# Single edits to a minibinder against an SRPBCC family protein

The target was an SRPBCC family protein from the Bacteroidota/Chlorobiota group.

Target sequence: MDKKLIHLTADVTLDVPLERAWEVVALGFGDVAQYNPAIAASEFTSEQRAGVGTGRLCHVAPKGFLKEQITRWENQRFFELEVVDTSFPMHTVTSRFSFTPLGERTRVKQDFWYRMKPPMGWLSGLMKKPMQKTLDEGLNGLAHYLDHGEKLTPSLPSSMQ

Starting binder sequence: MMSVAELRQLLRENRDDPDLVFIIEPYLENLAPGDDDDGEARRQRRIFFRNFHRYLRRKAAAQ

The two are predicted to dock like this:
């Protein structure tokens, strides 16, 4: 059985300064539904709203959830999260969001590590493209939201609903 | 091997099982037979169904 994590990356350059990008993504951790087209609703699950231990619940349309918790945090540089509970058949999911200031713009990079829940390891290769698409759409949705104040409509296949 | 129609029926019967949805939908989108079907696609489908039938047997045994 292959126990190696699959690693995906995505990035976007945002037309906002670092402080604004950090405010929306990191300080707004529980408000991810405002911009991520895959997330129908979200909320904080912790009283704290920043730093290690901050939690969120994400509802994925038409059904499904991810409970996530921040495990590493360096103010205005990066944070890392783990999925601590989910309806999806994934065993290990870790994501890191890194922020690089580019003058009045900000580059955001997402590192994403996952492994399918046994006995579904045989799906790992089939899921790389759909998973990559979801990451890209999430970051593109963030950029769109910061540019226009609007959430993009999801482009999910209807068979997943 | 199950047909596209059989897999769609299985999805309808098991809408509340997120694991089955997560398995079947990528198959329907990426591996189901098409007009330009070739030997590698047929081989990949055989591998998929071998694993899927094993999965279904384990799932039935666990209930």
């Amino acid at each position: 059985m292959d126990k190696k994590l699959i690693h995906l990356t995505a990035d976007v350059t945002l037309d906002v300064p670092l402080e604004r990008a950090w405010e929306v993504v990191a300080l707004g951790f529980g408000d991810v539904a405002q911009y991520n087209p895959a997330i129908a609703a979200s909320e904080f699950t912790s009283e704290q709203r920043a730093g290690v231990g901050t939690g969120r619940l994400c509802h994925v349309a038409p059904k499904g959830f991810l409970k996530e918790q921040i495990t590493r945090w360096e103010n205005q540089r990066f944070f890392e999260l783990e999925v601590v509970d989910t309806s999806f058949p994934m065993h290990t999911v870790t994501s890191r969001f890194s922020f690089t200031p580019l003058g009045e713009r900000t580059r955001v990079k997402q590192d994403f590590w996952y492994r399918m829940k046994p006995p579904m390891g045989w799906l790992s290769g089939l899921m790389k493209k759909p998973m990559q698409k979801t990451l890209d759409e999430g970051l593109n949705g963030l950029a769109h939201y910061l540019d226009h104040g609007e959430k993009l409509t999801p482009s999910l296949p209807s068979s997943m609903q | 091997m199950m047909s596209v129609a059989e897999l769609r029926q299985l999805l309808r019967e098991n809408r509340d099982d997120p694991d089955l949805v997560f398995i079947i939908e990528p198959y329907l989108e990426n591996l189901a037979p098409g007009d330009d079907d070739d030997g590698e696609a047929r081989r990949q489908r055989r591998i998929f169904f071998r694993n899927f039938h094993r999965y279904l047997r384990r799932k039935a045994a666990a209930q």

Nothing was measured; all structures and outcomes described here were computed predictions.

Trial 1. The verdict on Asn51→Ile, in helix 3 of the binder, was reduced predicted binding. The edit replaced a polar amide with a branched hydrophobic side chain. Neither design could be placed reliably on the target, so contacts offered no explanation. The starting design remained the template, the best design so far and the basis for the next edit.

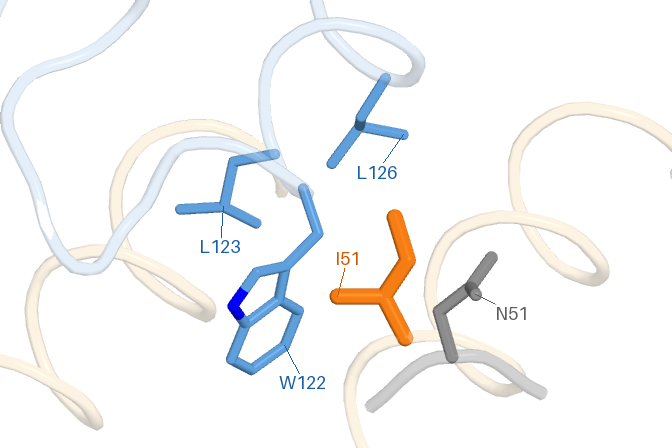
Asn51→Ile with the two binders superimposed, showing the old side chain in gray, the new one in orange, and target Trp122, Leu123 and Leu126 in blue. Dashes in these pictures mark polar contacts in a single prediction; the text counts only contacts that most of the models share.

Trial 2. Modelling Met1→Gly, at the binder's N-terminus, suggested essentially unchanged binding to the target. The binder's placement was uncertain with or without the methionine side chain, leaving no contacts to compare. The edit was not kept.

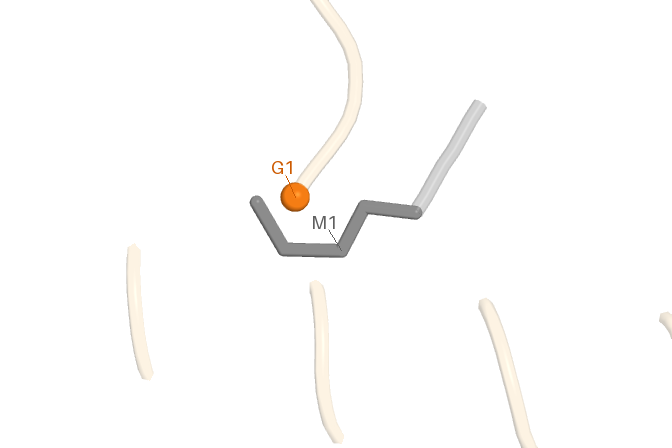
Met1→Gly, with no target residue near enough to be drawn.

Trial 3. The predicted binding verdict for Pro18→Leu, in helix 2 of the binder, was an improvement. The binder now adopted a defined pose, in which Leu18 lay against target Lys63, Ser87 and Phe88. Leucine reaches farther than proline, and its contact with the phenylalanine ring and the lysine's hydrocarbon stem may have helped settle an interface that had little other support. This variant became the template.

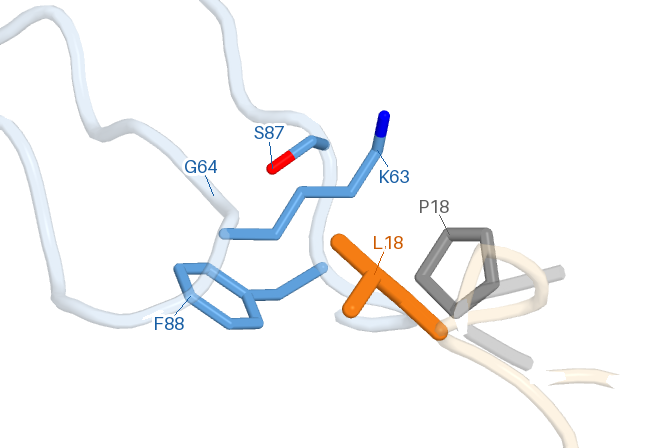
Pro18→Leu beside target Lys63, Gly64, Ser87 and Phe88.

Trial 4. Per the model, binding after Gly34→Thr moved neither up nor down relative to the template. Neither residue at this binder loop position made a persistent contact with the target. Elsewhere, binder Glu25 gained a contact with target Pro157, without evident benefit. The template retained Gly34.

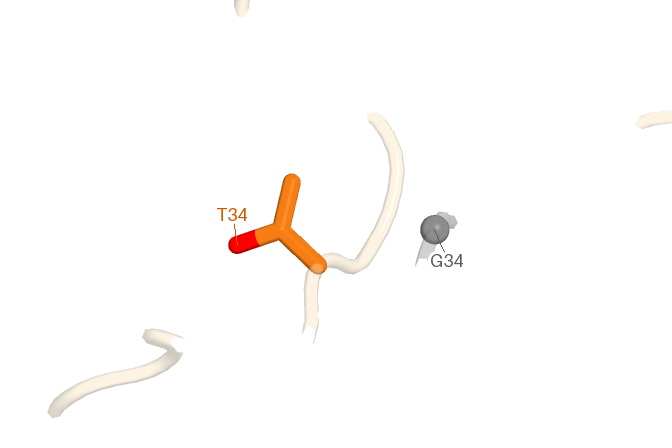
Gly34→Thr, with no target residue within drawing range.

Trial 5. The verdict on Tyr55→Glu, in helix 3, was weaker predicted binding. The tyrosine had only grazed target Met120 and Trp122, yet the glutamate variant had no dependable pose. A charged carboxylate was probably a poor substitute for an aromatic ring beside these nonpolar side chains. The edit was dropped.

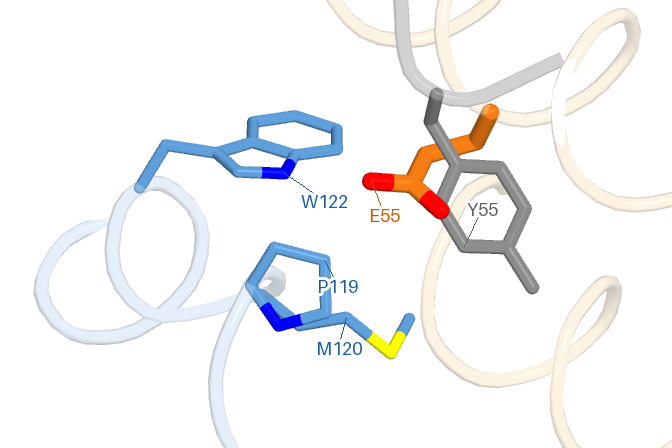
Tyr55→Glu beside target Pro119, Met120 and Trp122.

Trial 6. Modelling Phe48→Met, also in helix 3, suggested much poorer binding to the target. Phe48 had rested against target Trp122 and Leu126, and with methionine the binder could no longer be positioned with confidence. Methionine is hydrophobic but flexible and lacks a flat face, which suggested that hydrophobicity alone was insufficient here. The template was unchanged.

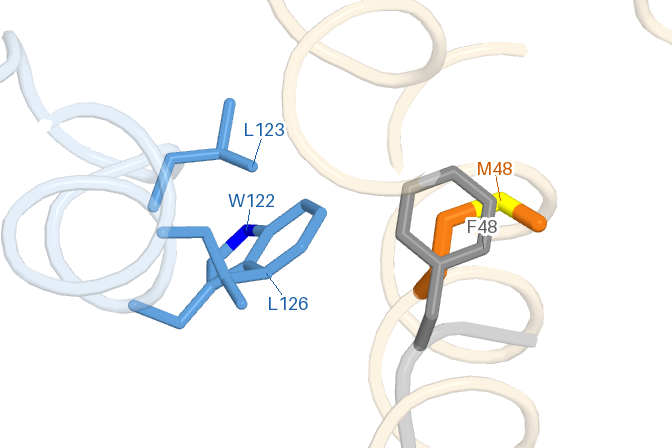
Phe48→Met beside target Trp122, Leu123 and Leu126.

Trial 7. For Leu28→His, in helix 2 of the binder, the predicted binding verdict was a large decline. Leu28 had made no consistent contact with the target, so interface contacts did not explain why the pose became uncertain. One possibility was that leucine supported the packing of the binder's own helices and that the more polar histidine disturbed it. Leu28 was retained.

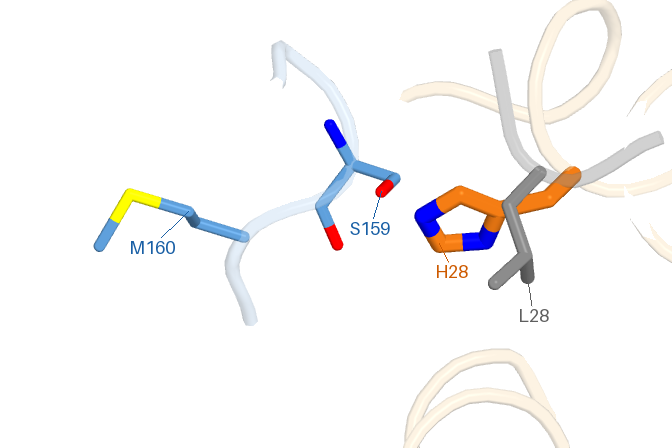
Leu28→His with the two binders superimposed, near target Ser159 and Met160.

Trial 8. According to the model, binding after Arg8→Glu, in helix 1, moved downward from that of the template. Arg8 had made only glancing contact with target Ser159, and the variant lacked a reliable placement. So light a contact hardly accounted for the loss; reversing the charge may instead have upset electrostatic interactions within the binder or with the target. The edit was discarded.

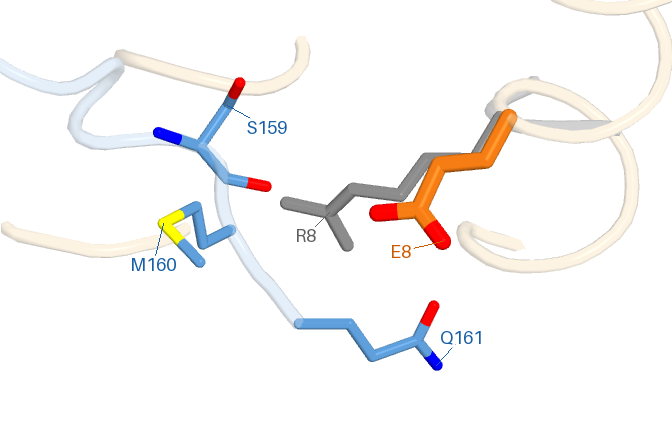
Arg8→Glu with the two binders superimposed, near target Ser159, Met160 and Gln161.

Trial 9. The verdict on Tyr27→Val, in helix 2, was a reduction in computed binding. The tyrosine had brushed target Leu126, whereas the valine variant had no well-defined pose. Valine is shorter and, being β-branched, less suited to a helix, so either lost reach or weaker helical support could have been responsible. The template kept Tyr27.

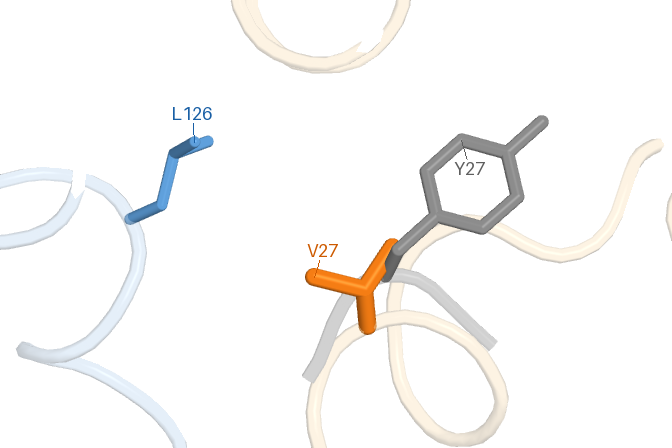
Tyr27→Val beside target Leu126.

Trial 10. Modelling Asp19→Lys, in helix 2, suggested poorer binding to the target. Asp19 had formed a salt bridge with target Lys117 and packed against target Met120; after the edit, the binder's position was uncertain. The likely cause was the replacement of an attractive charge pair with two neighbouring positive charges. The edit was not carried forward.

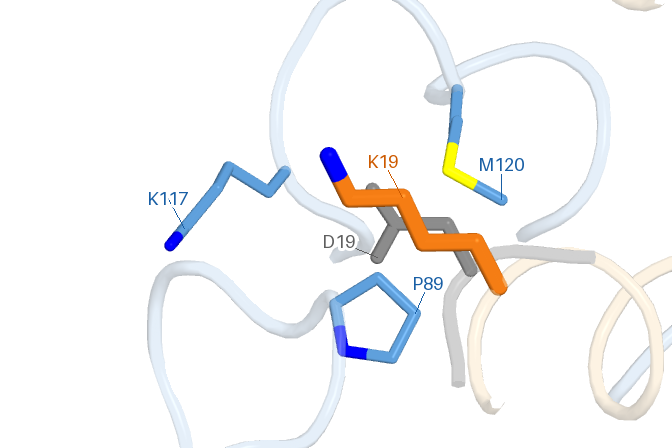
Asp19→Lys beside target Pro89, Lys117 and Met120.

Trial 11. The predicted binding verdict for Phe52→Leu, in helix 3 of the binder, was a decline. Phe52 had touched target Trp122 only lightly, but leucine did not sustain a reliable pose despite also being hydrophobic. The larger ring may have filled space between the tryptophan and the binder's own side chains. Phe52 stayed in the template.

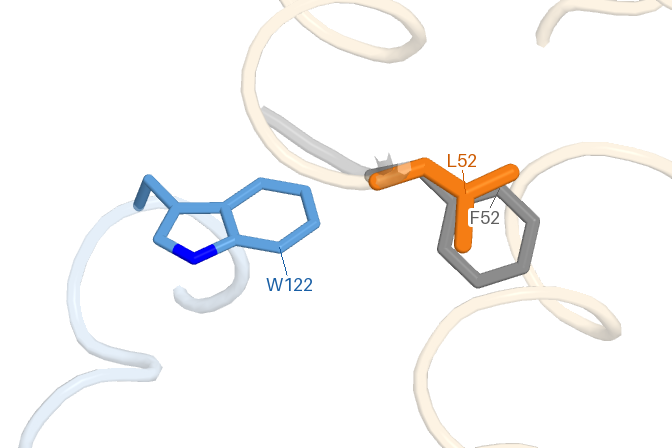
Phe52→Leu beside target Trp122.

Trial 12. Per the model, binding after Phe48→Tyr moved upward relative to the template. Tyrosine preserved the packing against target Trp122 and Leu126, and elsewhere binder Glu29 gained a salt bridge with target Lys133. Unlike methionine, tyrosine retained the aromatic ring that this site appeared to prefer. Its hydroxyl may have adjusted the fit, although the contacts revealed no specific role for it. The variant, carrying Leu18 and Tyr48, became the template.

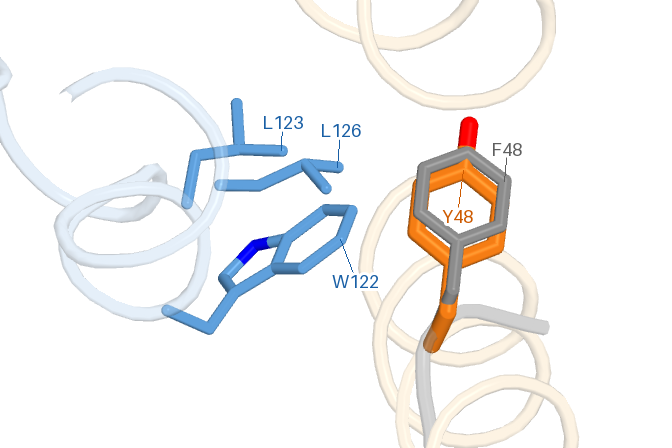
Phe48→Tyr beside target Trp122, Leu123 and Leu126.

Trial 13. The verdict on Tyr48→Ser was sharply reduced predicted binding. Serine kept a hydroxyl but removed the ring that had lain against target Trp122 and Leu126, and no trustworthy pose remained. Together with the methionine result, this pointed to aromatic bulk as the main requirement at binder position 48. The template kept Tyr48.

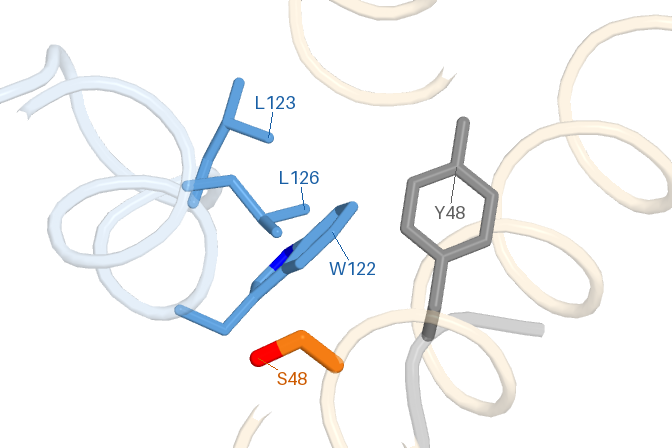
Tyr48→Ser beside target Trp122, Leu123 and Leu126.

Trial 14. Modelling Phe52→Gly suggested far poorer binding to the target. The edit removed the side chain that had skimmed target Trp122, and the binder lost its defined placement. The drop was larger than that caused by leucine in the earlier template, plausibly because glycine both left a cavity and destabilized helix 3. The edit was dropped.

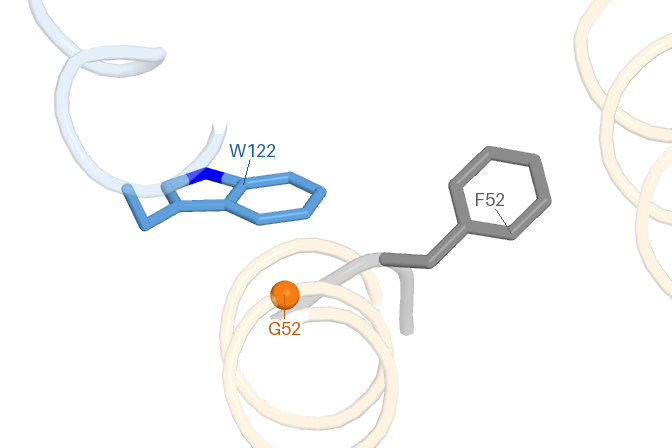
Phe52→Gly beside target Trp122.

Trial 15. For Pro26→Phe, in helix 2 of the binder, the predicted binding verdict was a large improvement. Proline had contacted target Leu126 and Met127; phenylalanine kept both and also reached target Leu123 and Pro130. Elsewhere, binder Phe22 gained packing against target Met116 and Leu123, and binder Glu25 formed a salt bridge with target Lys63, while binder Leu18 lost its contacts with target Lys63, Ser87 and Phe88. The ring probably covered the target's hydrophobic helical surface more fully, and removing a proline may also have let helix 2 sit differently. The trial did not separate these effects. Phe26 joined Leu18 and Tyr48 in the template.

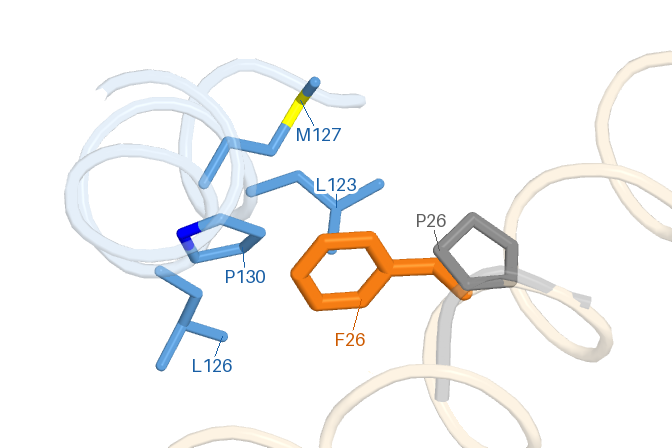
Pro26→Phe with the two binders superimposed, beside target Leu123, Leu126, Met127 and Pro130.

Trial 16. In the model, binding after Arg15→Gln stayed about level with that of the template. This binder loop position had no lasting contact with the target before or after the edit, which probably explained why its positive charge was dispensable. The template retained Arg15.

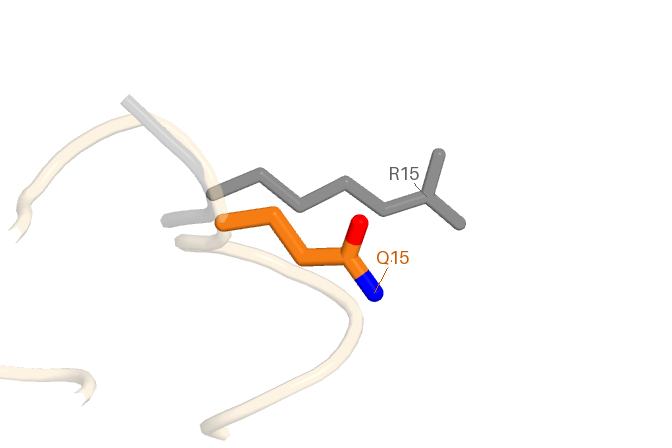
Arg15→Gln, with no target residue close enough to appear.

Trial 17. The verdict on Gln44→Leu, in helix 3, was essentially unchanged predicted binding. Both side chains packed against target Leu126. The methylene groups of glutamine may already have supplied the useful nonpolar contact, leaving little for leucine to add. The edit was not adopted.

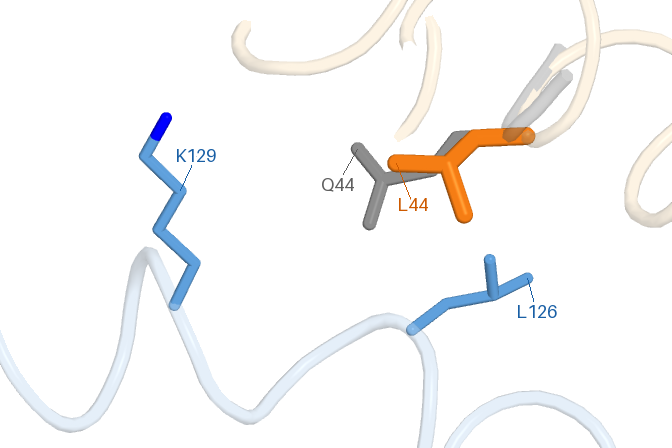
Gln44→Leu beside target Leu126 and Lys129.

Trial 18. Modelling Leu18→Pro, which restored the starting residue, suggested about the same binding to the target. In this background, neither leucine nor proline engaged the target consistently. The advantage of leucine in trial 3 therefore appeared to depend on context, having faded once Pro26→Phe rearranged the contacts. The template kept Leu18.

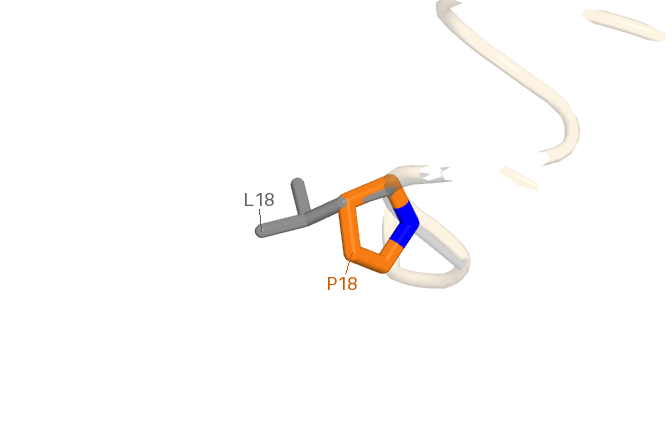
Leu18→Pro, with no target residue near enough to be shown.

The best design overall was the template produced in trial 15, which carried Pro18→Leu, Pro26→Phe and Phe48→Tyr. Its predicted binding was far better than that of the starting design, and its interface was modelled with confidence.

Final binder sequence: MMSVAELRQLLRENRDDLDLVFIIEFYLENLAPGDDDDGEARRQRRIYFRNFHRYLRRKAAAQ

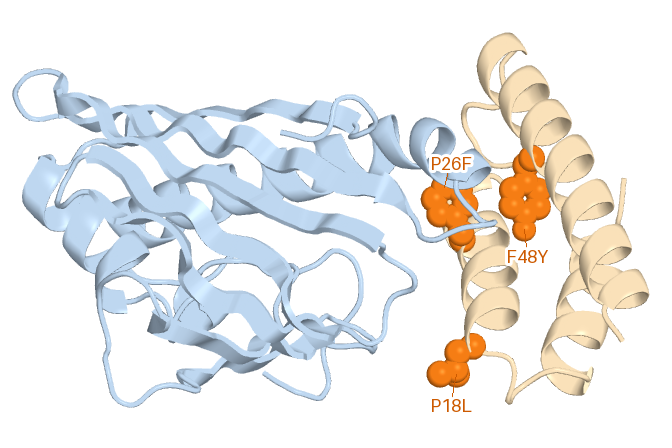
The whole final complex, with the target in pale blue, the binder in pale orange, and the side chains introduced by Pro18→Leu, Pro26→Phe and Phe48→Tyr as orange spheres.

In this design, binder helices 2 and 3 covered a largely hydrophobic surface around target Trp122, Leu123, Leu126 and Met127. On helix 2, Phe22 contacted target Phe88, Pro89, Met116, Leu123 and Met127, and Phe26 spanned target Leu123, Leu126, Met127 and Pro130. Binder Ile23 met target Met120 and Trp122, and binder Asn30 met target Pro130. On helix 3, Tyr48 lay against target Trp122, Leu123 and Leu126. Around it, binder Gln44 and Ile47 contacted target Leu126, binder Asn51 and Phe52 contacted target Trp122, and binder Tyr55 contacted target Pro119. Binder positions 22, 23, 25, 30 and 47 were never edited, so their preferences remained untested.

The predictions favored a binder with aromatic rings over this surface: phenylalanine at 26, tyrosine ahead of phenylalanine at 48, phenylalanine at 52 and tyrosine at 55. They also favored an acidic residue at 19 opposite target Lys117, and the best design made a similar pairing between its Glu25 and target Lys63. Binder position 44 accepted glutamine or leucine, position 18 accepted proline in the final background, and the edits at loop positions 1, 15 and 34 made little difference. The predictions disfavored non-aromatic replacements at 27, 48, 52 and 55, charge reversal at 8 or 19, isoleucine at 51 in the starting background, and histidine in place of Leu28, even though that leucine had shown no consistent contact with the target.